Q: The target is the plasmid stabilization system protein ParE from Myxococcia: MIHLELHPGAAQEVDAIIDWYEDQREGLGAEFLAQLRRDLQSITENPRTNPPWPGARTRALDVRRFIMERFPFVLPYVMREDLVVVLAIAHVRRRPGYWLERAKPPRRR

The starting nanobody, numbered sequentially along its chain, is: QVQLVESGGGSVQAGGSLRLSCAASGQLDSNYTVGWFRQAPGKEREGVAALSIRLGLTYYADSVKGRFTVSLDNAKNTVYLQMNSLKPEDTALYYCAAYNSSTVSISLGLKYDYWGQGTQVTVSA

Co-folded model of the target and the binder:
């Protein structure tokens, strides 16, 4: 059974992006959220089919990428057993890999 | 602080439908995830479905996918579990549970903070 989490930084980015699109046009943030929901579902259904994120550090961490439909964002994520952790909702114009520290495993308890 | 009360359980023949309700006495803000769990006699409790309020994301165990639907009515502060095409193996005590976190999570394996008392669902062949 595949589970999904958004890293807290990714969750904050979702909120910020929705607010930004609503400022541009009423309802556009809702459209973004609907698309994000579909894309997150697609990741959980086939988490191992998406291509790796290029680069030595990201490949060492086994980071994969999903390109959002319709909106200019990429979703870097990692897998831990049956858990998908989405690291960011990264705008294509931001510096790639700003989210790399989020790929660290959770602290042991 | 959130208190959860399940209702809508009962007896139904195989192929039938039931809708369970999970009414919350406190406010379920966007940071809550609500999960439905069930426990049959002699078995471990298992996760059934979850809903992230922030994203409206839903997640279902493979055994119920396509038959069960989780939803939220914000005005009534109530989460529903619509159960269709019920089977005898769905017979169990059903619980709703909630947790609040800055992390948006649809994980049925996390420790949920608040639990209801449960409502019995019995499906006869």
């Amino acid at each position: 059974m595949i589970h999904l989490e958004l890293h807290p930084g990714a969750a904050q980015e979702v909120d910020a992006i929705i607010d930004w699109y609503e400022d541009q046009r009423e309802g556009l943030g809702a459209e973004f959220l609907a698309q994000l929901r579909r894309d997150l579902q697609s990741i959980t259904e086939n988490p191992r089919t998406n291509p790796p994120w290029p680069g030595a550090r990201t490949r060492a961490l086994d980071v994969r990428r999903f390109i959002m439909e319709r909106f200019p964002f990429v979703l870097p994520y990692v897998m831990r057993e049956d858990l998908v952790v989405v690291l960011a909702i990264a705008h294509v114009r931001r510096r790639p890999g700003y989210w790399l520290e989020r790929a660290k495993p959770p602290r042991r308890r | 602080q959130v208190q959860l009360v399940e209702s809508g359980g009962g007896s139904v023949q195989a192929g039938g439908s039931l809708r369970l309700s999970c009414a919350a006495s406190g406010q379920l803000d966007s940071n809550y995830t609500v999960g439905w769990f069930r426990q049959a006699p002699g078995k471990e409790r298992e996760g059934v479905a979850a809903l992230s309020i922030r994203l409206g994301l839903t997640y279902y165990a493979d055994s119920v996918k396509g038959r069960f639907t989780v939803s939220l009515d914000n005005a009534k502060n109530t989460v529903y579990l619509q159960m269709n095409s019920l089977k005898p193996e769905d017979t169990a005590l059903y619980y709703c549970a909630a947790y609040n976190s800055s992390t948006v999570s649809i994980s049925l394996g996390l420790k949920y903070d608040y639990w209801g008392q449960g409502t019995q669902v019995t499906v006869s062949a």

A: Every structure and binding effect here is inferred by computation rather than observed.

Q: The first trial puts arginine in place of the nanobody's Ser105 and aspartate in place of Lys111, both in CDR3. Is this predicted to be the better binder?

A: Yes, predicted better, and it becomes the running best. The starting design has no reliable placement on the target, whereas Arg105 now rests against target Glu5, plausibly helped by their opposite charges. Asp111 makes no lasting contact, but neither swap can be credited alone.

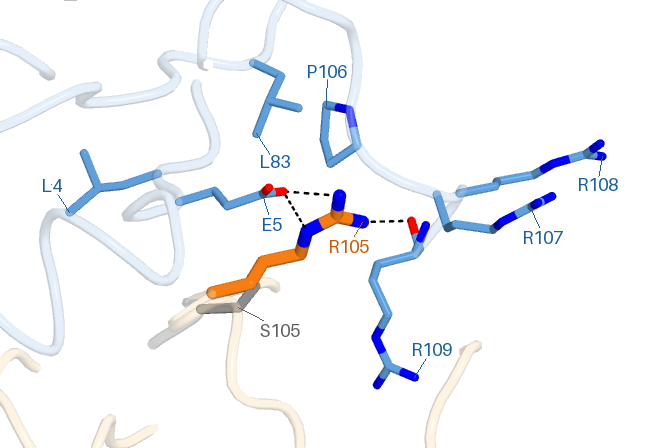
Arginine in place of Ser105 near target Leu4 and Glu5, with the old side chain gray, the new one orange and target residues blue. Each close-up shows one of several predicted models, with close polar atoms joined by dashes; some don't hold up in repeat predictions, and the text doesn't count them.

Q: Does binding survive glycine in place of Asp113, in CDR3?

A: Yes, predicted binding is about the same, so the running best stays. Neither residue keeps steady contact with the target, and new packing between binder Ile106 and target Leu4 brings no clear benefit.

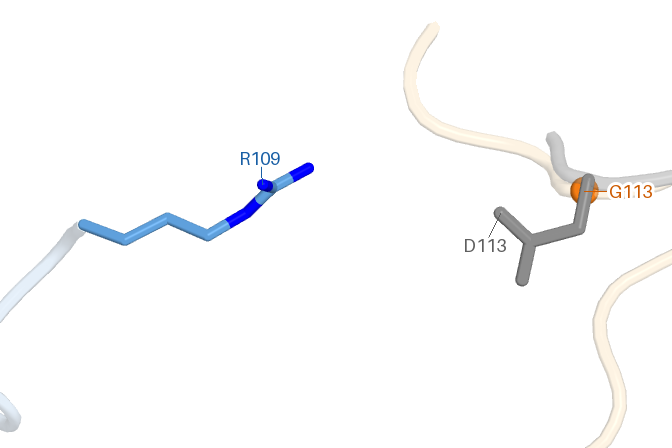
Glycine in place of Asp113, with target Arg109.

Q: Do tyrosine in place of Arg105 and proline in place of Ile106 bring stronger binding?

A: No, predicted binding weakens greatly, and the placement becomes uncertain. In the running best, Arg105 meets target Glu5, and Ile106 hydrogen-bonds to target Leu4, backbone to backbone. Proline lacks an amide hydrogen and could disrupt that pairing, though the tyrosine may also contribute.

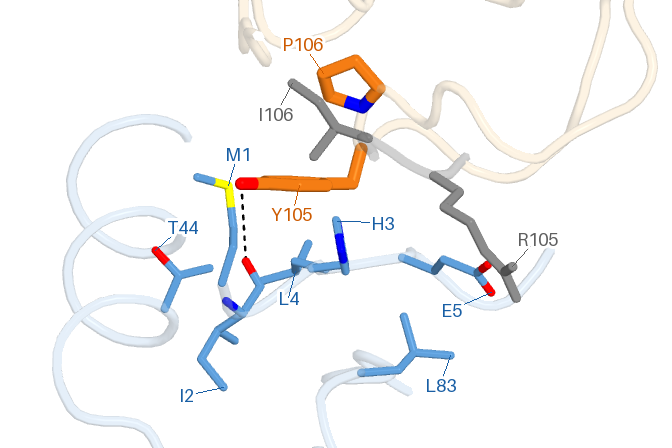
Tyrosine in place of Arg105 and proline in place of Ile106, with target His3, Leu4 and Glu5.

Q: In CDR2, do tyrosine in place of Leu55 and arginine in place of Tyr59 strengthen or weaken binding?

A: They are predicted to weaken it, leaving no dependable binding arrangement. Leu55 lies against target Leu6 and hydrogen-bonds through its backbone to target Arg37, while Tyr59 contacts target Met1. A bulkier ring or a new charge may suit those nonpolar contacts poorly.

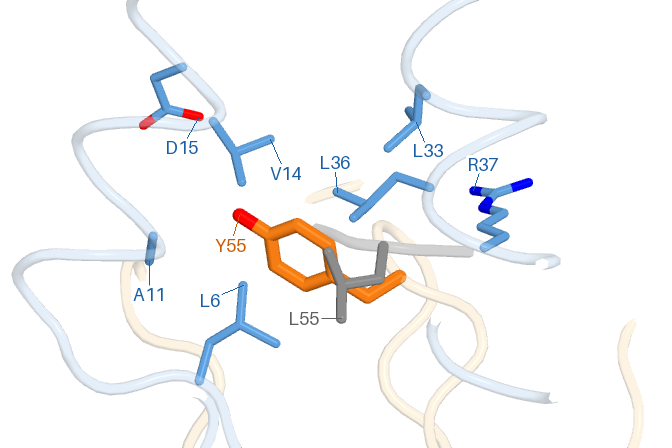
Tyrosine in place of Leu55, with target Leu6, Leu33 and Arg37.

Q: I'm considering methionine in place of Gly56, in CDR2, with aspartate in place of Ser102, in CDR3. Better or worse?

A: Neither; predicted binding is comparable, and the pair is not kept. Methionine only grazes target Arg37, as glycine does. Asp102 settles against target Pro8, where serine merely brushes Pro8 and Ala11, and binder Ile106 gains packing with target Leu4, without a net advantage.

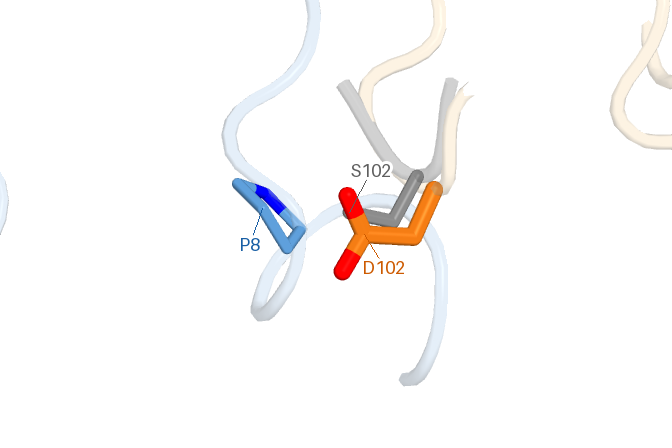
Aspartate in place of Ser102, with target Pro8.

Q: Does serine in place of Val104, in CDR3, make a weaker or stronger partner?

A: Stronger, by prediction, and the swap is carried forward. Valine packs against target Leu6 and pairs with its backbone, whereas serine only skims that area. Binder Thr103 takes over the backbone bond and gains contact with target Pro8, so the smaller residue may let this loop settle more favorably.

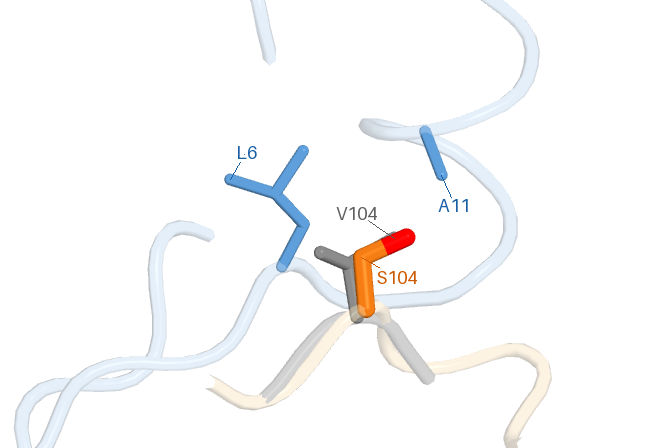
Serine in place of Val104, with target Leu6 and Ala11.

Q: Is phenylalanine in place of Ile106 predicted to give a better binder?

A: No, predicted far worse, with no reliable placement. Ile106 both packs against target Leu4 and bonds to its backbone. Phenylalanine is also hydrophobic, so the likely difficulty is shape: its broad ring may not fit while the backbones stay paired.

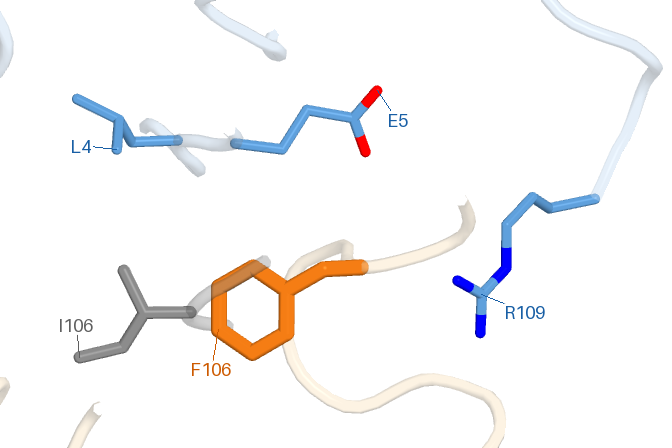
Phenylalanine in place of Ile106, overlaid on the earlier design's pose, with target Leu4 and Glu5.

Q: Does binding stay intact with glycine in place of Thr103 and valine in place of Ile106?

A: No, modelled binding falls sharply and the complex is poorly defined. Thr103 hydrogen-bonds to target Glu5 and the Leu6 backbone and touches Pro8, while Ile106 holds target Leu4. Glycine may loosen the loop and valine may reduce packing, but their effects cannot be separated.

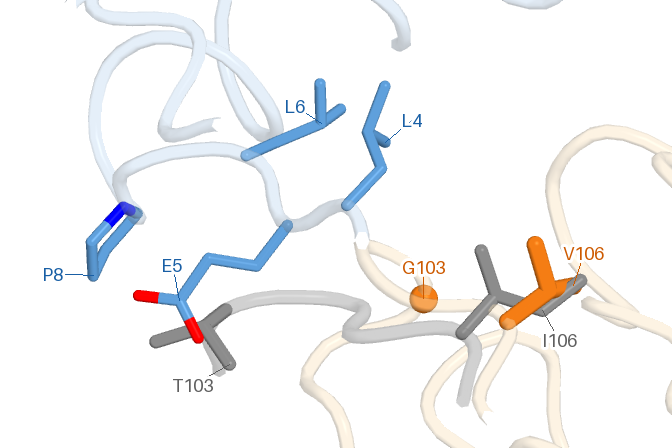
Glycine in place of Thr103 and valine in place of Ile106, overlaid on the earlier design's pose, with target Leu4, Glu5, Leu6 and Pro8.

Q: Does leucine in place of Arg54, in CDR2, bring stronger binding than the running best?

A: No, predicted binding is much weaker, and no clear pose emerges. Arg54 lies against target Ala11 and forms a salt bridge with target Asp15. Leucine offers nonpolar surface but no charge, which suggests that the bridge matters.

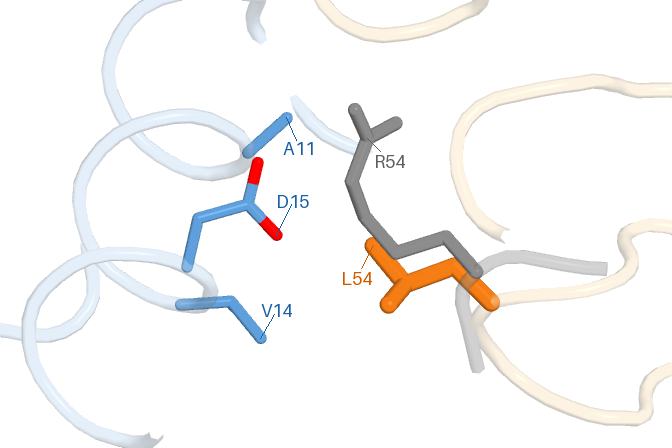
Leucine in place of Arg54, with target Ala11, Val14 and Asp15.

Q: Do phenylalanine in place of Leu55 and asparagine in place of Ser104 strengthen or weaken binding?

A: They are predicted to weaken it greatly, leaving the placement unresolved. Leu55 nestles against target Leu6 and Leu40, while Ser104 lightly brushes the target from Leu4 to Leu6 and at Ala11. Both replacements are larger, so either could crowd the interface.

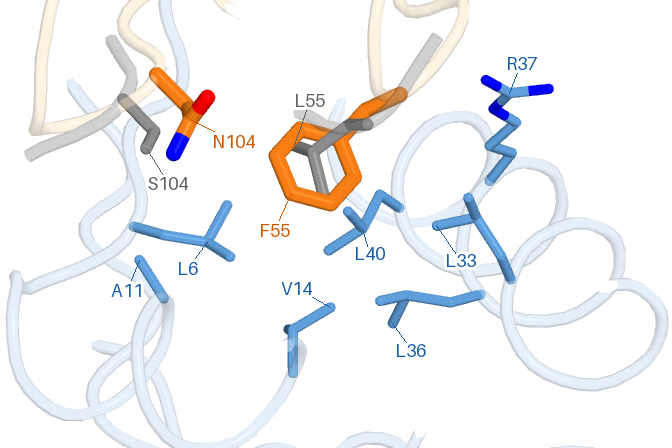
Phenylalanine in place of Leu55 and asparagine in place of Ser104, with target Leu6, Ala11 and Leu40.

Q: Suppose I order phenylalanine in place of Arg54 with valine in place of Ile106. Should I expect better or worse binding?

A: Expect far worse; the model finds no convincing arrangement. Phenylalanine cannot reproduce the salt bridge to target Asp15, and valine has less reach toward target Leu4. Either loss could contribute.

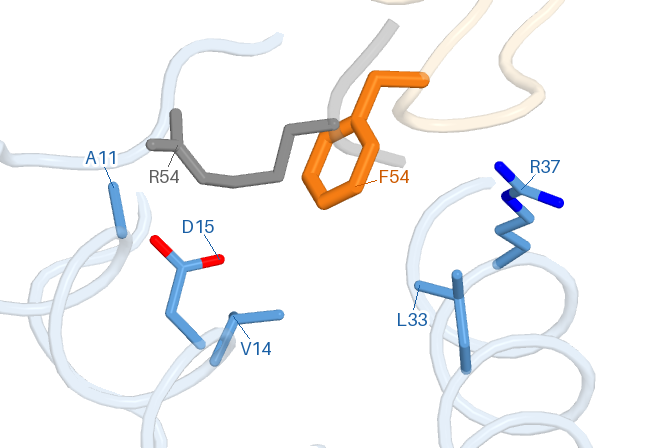
Phenylalanine in place of Arg54, with target Ala11, Val14 and Asp15.

Q: With arginine in place of Gly56 and aspartate in place of Ser102, is the nanobody a weaker or stronger partner?

A: Stronger, the prediction suggests, and both swaps are kept. Asp102 again firms up contact with target Pro8. Arg56 only grazes target Leu33 and Arg37, and the backbone bonds from binder positions 55 and 56 to Arg37 disappear. These contacts do not readily explain the gain.

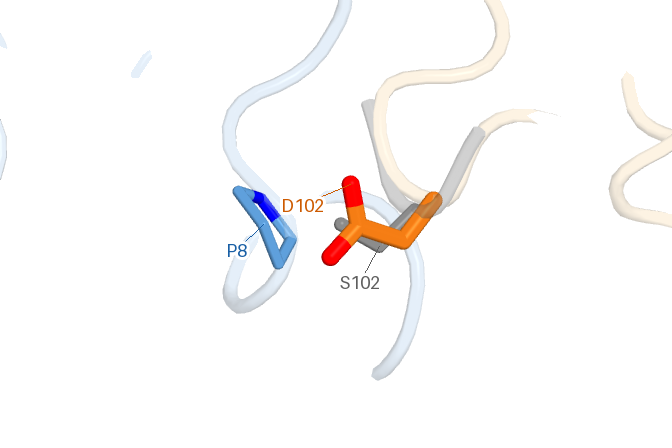
Aspartate in place of Ser102, with target Pro8.

Q: Are histidine in place of Leu55 and proline in place of Thr103 predicted to improve the binder?

A: No, it is predicted far worse and has no settled pose. Histidine brings polarity where leucine meets target Leu6 and Leu40. Proline constrains the backbone where threonine pairs with Leu6, so either swap could be disruptive.

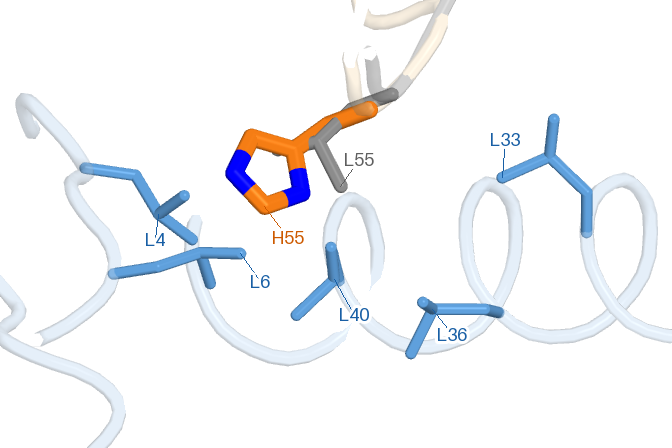
Histidine in place of Leu55, overlaid on the earlier design's pose, with target Leu6 and Leu40.

Q: Does binding survive valine in place of Ser104 intact?

A: No, computed binding drops steeply. Valine replaces serine's glancing contacts with a backbone bond to target Leu6. Binder Leu55 trades target Leu40 for Val14 and regains its bond to Arg37, while binder Arg54 loses Val14, and Ser107 replaces Tyr59 against target His3. The rearrangement may be costly, but these mixed changes do not explain so large a drop.

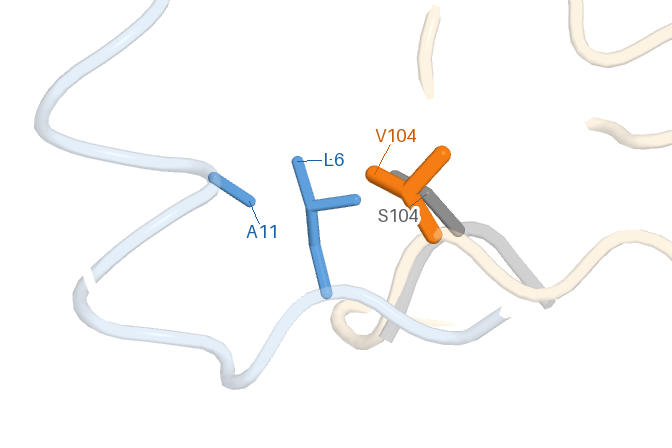
Valine in place of Ser104, with target Leu6 and Ala11.

Q: Do valine in place of Ile53, in CDR2, and serine in place of Thr103 bring stronger binding?

A: Yes, stronger binding is predicted, and both join the running best. Position 53 has no steady target contact either way. Ser103 keeps target Glu5 and the backbone bond to Leu6 but loses Pro8. Binder Arg56 and Ser104 now pack against target Arg37 and Leu6, respectively, perhaps reflecting a closer fit.

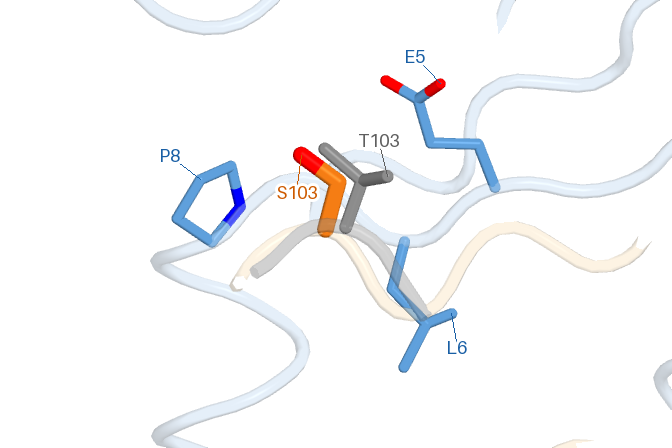
Serine in place of Thr103, with target Glu5, Leu6 and Pro8.

Q: Do lysine in place of Arg54 and valine in place of Ser104 strengthen or weaken binding?

A: They are predicted to weaken it. Lysine preserves the salt bridge to target Asp15 but loses arginine's packing against Ala11 and Val14. Val104 takes the backbone bond to target Leu6 away from Ser103. Keeping the charge is not enough here, though valine may be responsible.

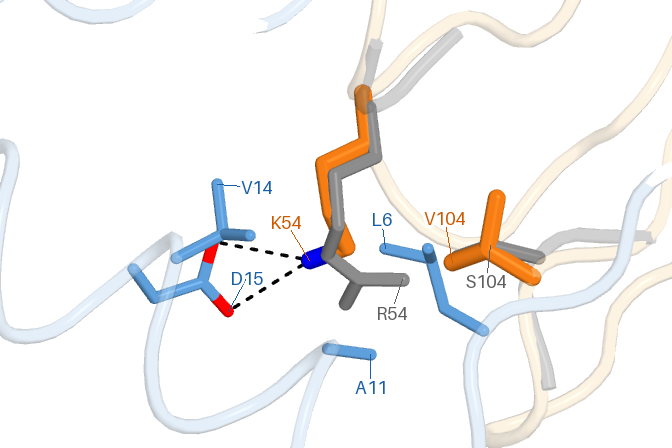
Lysine in place of Arg54 and valine in place of Ser104, with target Leu6 and Asp15.

Q: I'm weighing lysine in place of Arg54 with histidine in place of Asp102. Better or worse than the running best?

A: Far worse in the prediction, with no trustworthy placement. Lysine lacks the broad, flat tip arginine offers target Asp15, and histidine changes both size and charge beside target Pro8. Neither effect is isolated.

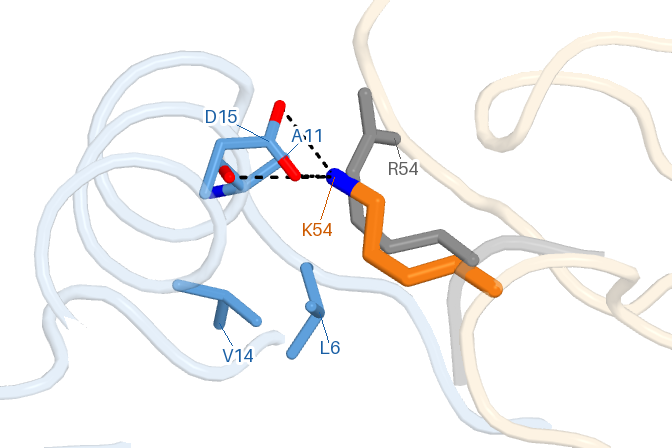
Lysine in place of Arg54, with target Ala11, Val14 and Asp15.

Q: Does isoleucine in place of both Arg54 and Leu55 make a weaker or stronger partner?

A: Much weaker, as modelled, and its position is uncertain. The charge that pairs with target Asp15 is gone, and isoleucine, which branches nearer the backbone, may fit target Leu6 and Leu40 less well than leucine.

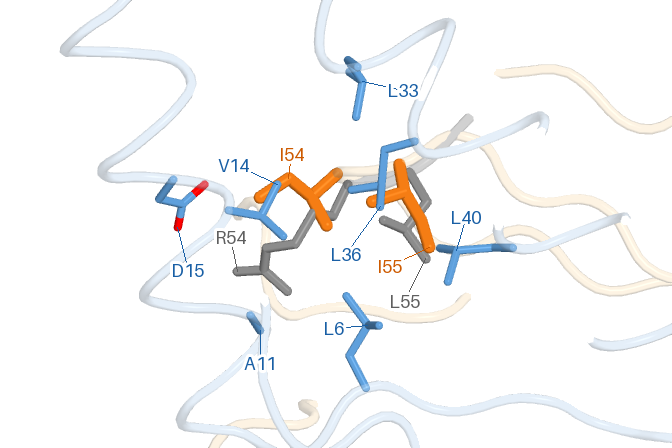
Isoleucine in place of both Arg54 and Leu55, with target Leu6, Asp15 and Leu40.

Q: Take alanine in place of Thr58, in CDR2, with valine in place of both Ser104 and Arg105. Is that predicted to be the better binder?

A: Yes, predicted better, and all three are kept. Ala58 grazes target Gln41, as threonine does. Val104 adds a backbone bond to its contact with target Leu6, and Val105 packs against target Glu5 without needing a charge. Binder Leu57 gains target Leu40, and Tyr59 leaves target Met1 for Leu4 and a hydrogen bond to Thr44. Binder Arg54 and Arg56 lose packing with target Val14 and Arg37, respectively. Valine's effect at 104 may depend on its neighbors, but no single swap earns the credit.

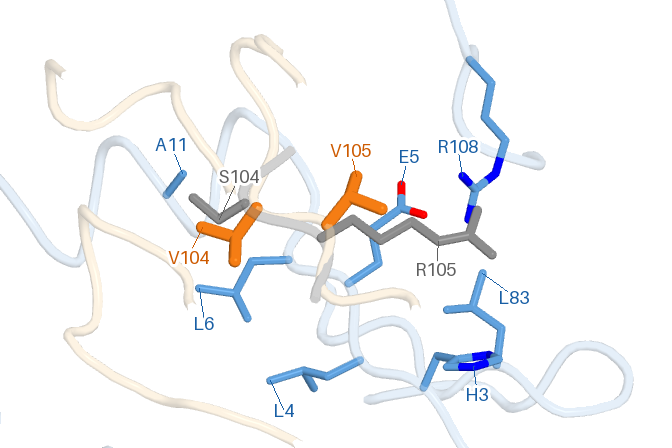
Valine in place of both Ser104 and Arg105, with target Leu4, Glu5 and Leu6.

Q: Which design is best overall?

A: That last variant, which has a confidently modelled interface and is predicted to bind far better than the start: QVQLVESGGGSVQAGGSLRLSCAASGQLDSNYTVGWFRQAPGKEREGVAALSVRLRLAYYADSVKGRFTVSLDNAKNTVYLQMNSLKPEDTALYYCAAYNSDSVVISLGLDYDYWGQGTQVTVSA

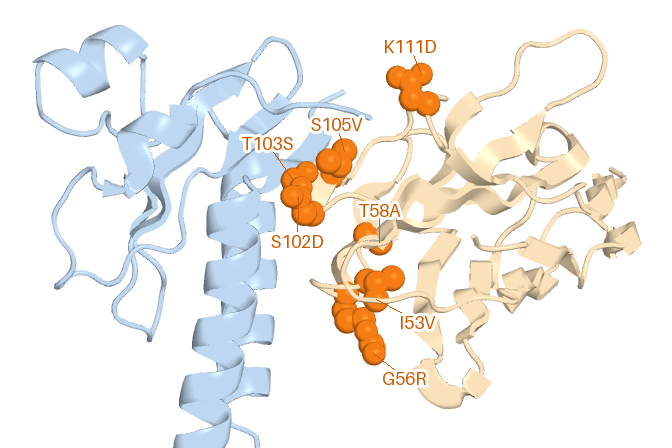
The whole final complex, with the target pale blue, the binder pale orange and side chains that differ from the start as orange spheres.

Q: What does this target want from a binder?

A: The predictions favor a CDR3 that runs along the target's N-terminal segment, with Val104 and Ile106 pairing with the backbones of target Leu6 and Leu4. Isoleucine suits 106, and the small polar Asp102 and Ser103 sit against target Pro8. Position 105 can meet target Glu5 with arginine or valine. At 104, serine is favored in the direct comparisons, and valine features in a gain only alongside Ala58 and Val105.

In CDR2, they favor arginine at 54 for the salt bridge to target Asp15, leucines at 55 and 57 against target Leu6 and Leu40, and tyrosine at 59 reaching target Thr44. They argue most directly against leucine at 54 and phenylalanine at 106. Other replacements for Arg54, Leu55 or Ile106, and glycine or proline at 103, also look unfavorable, though that evidence comes only from combined swaps.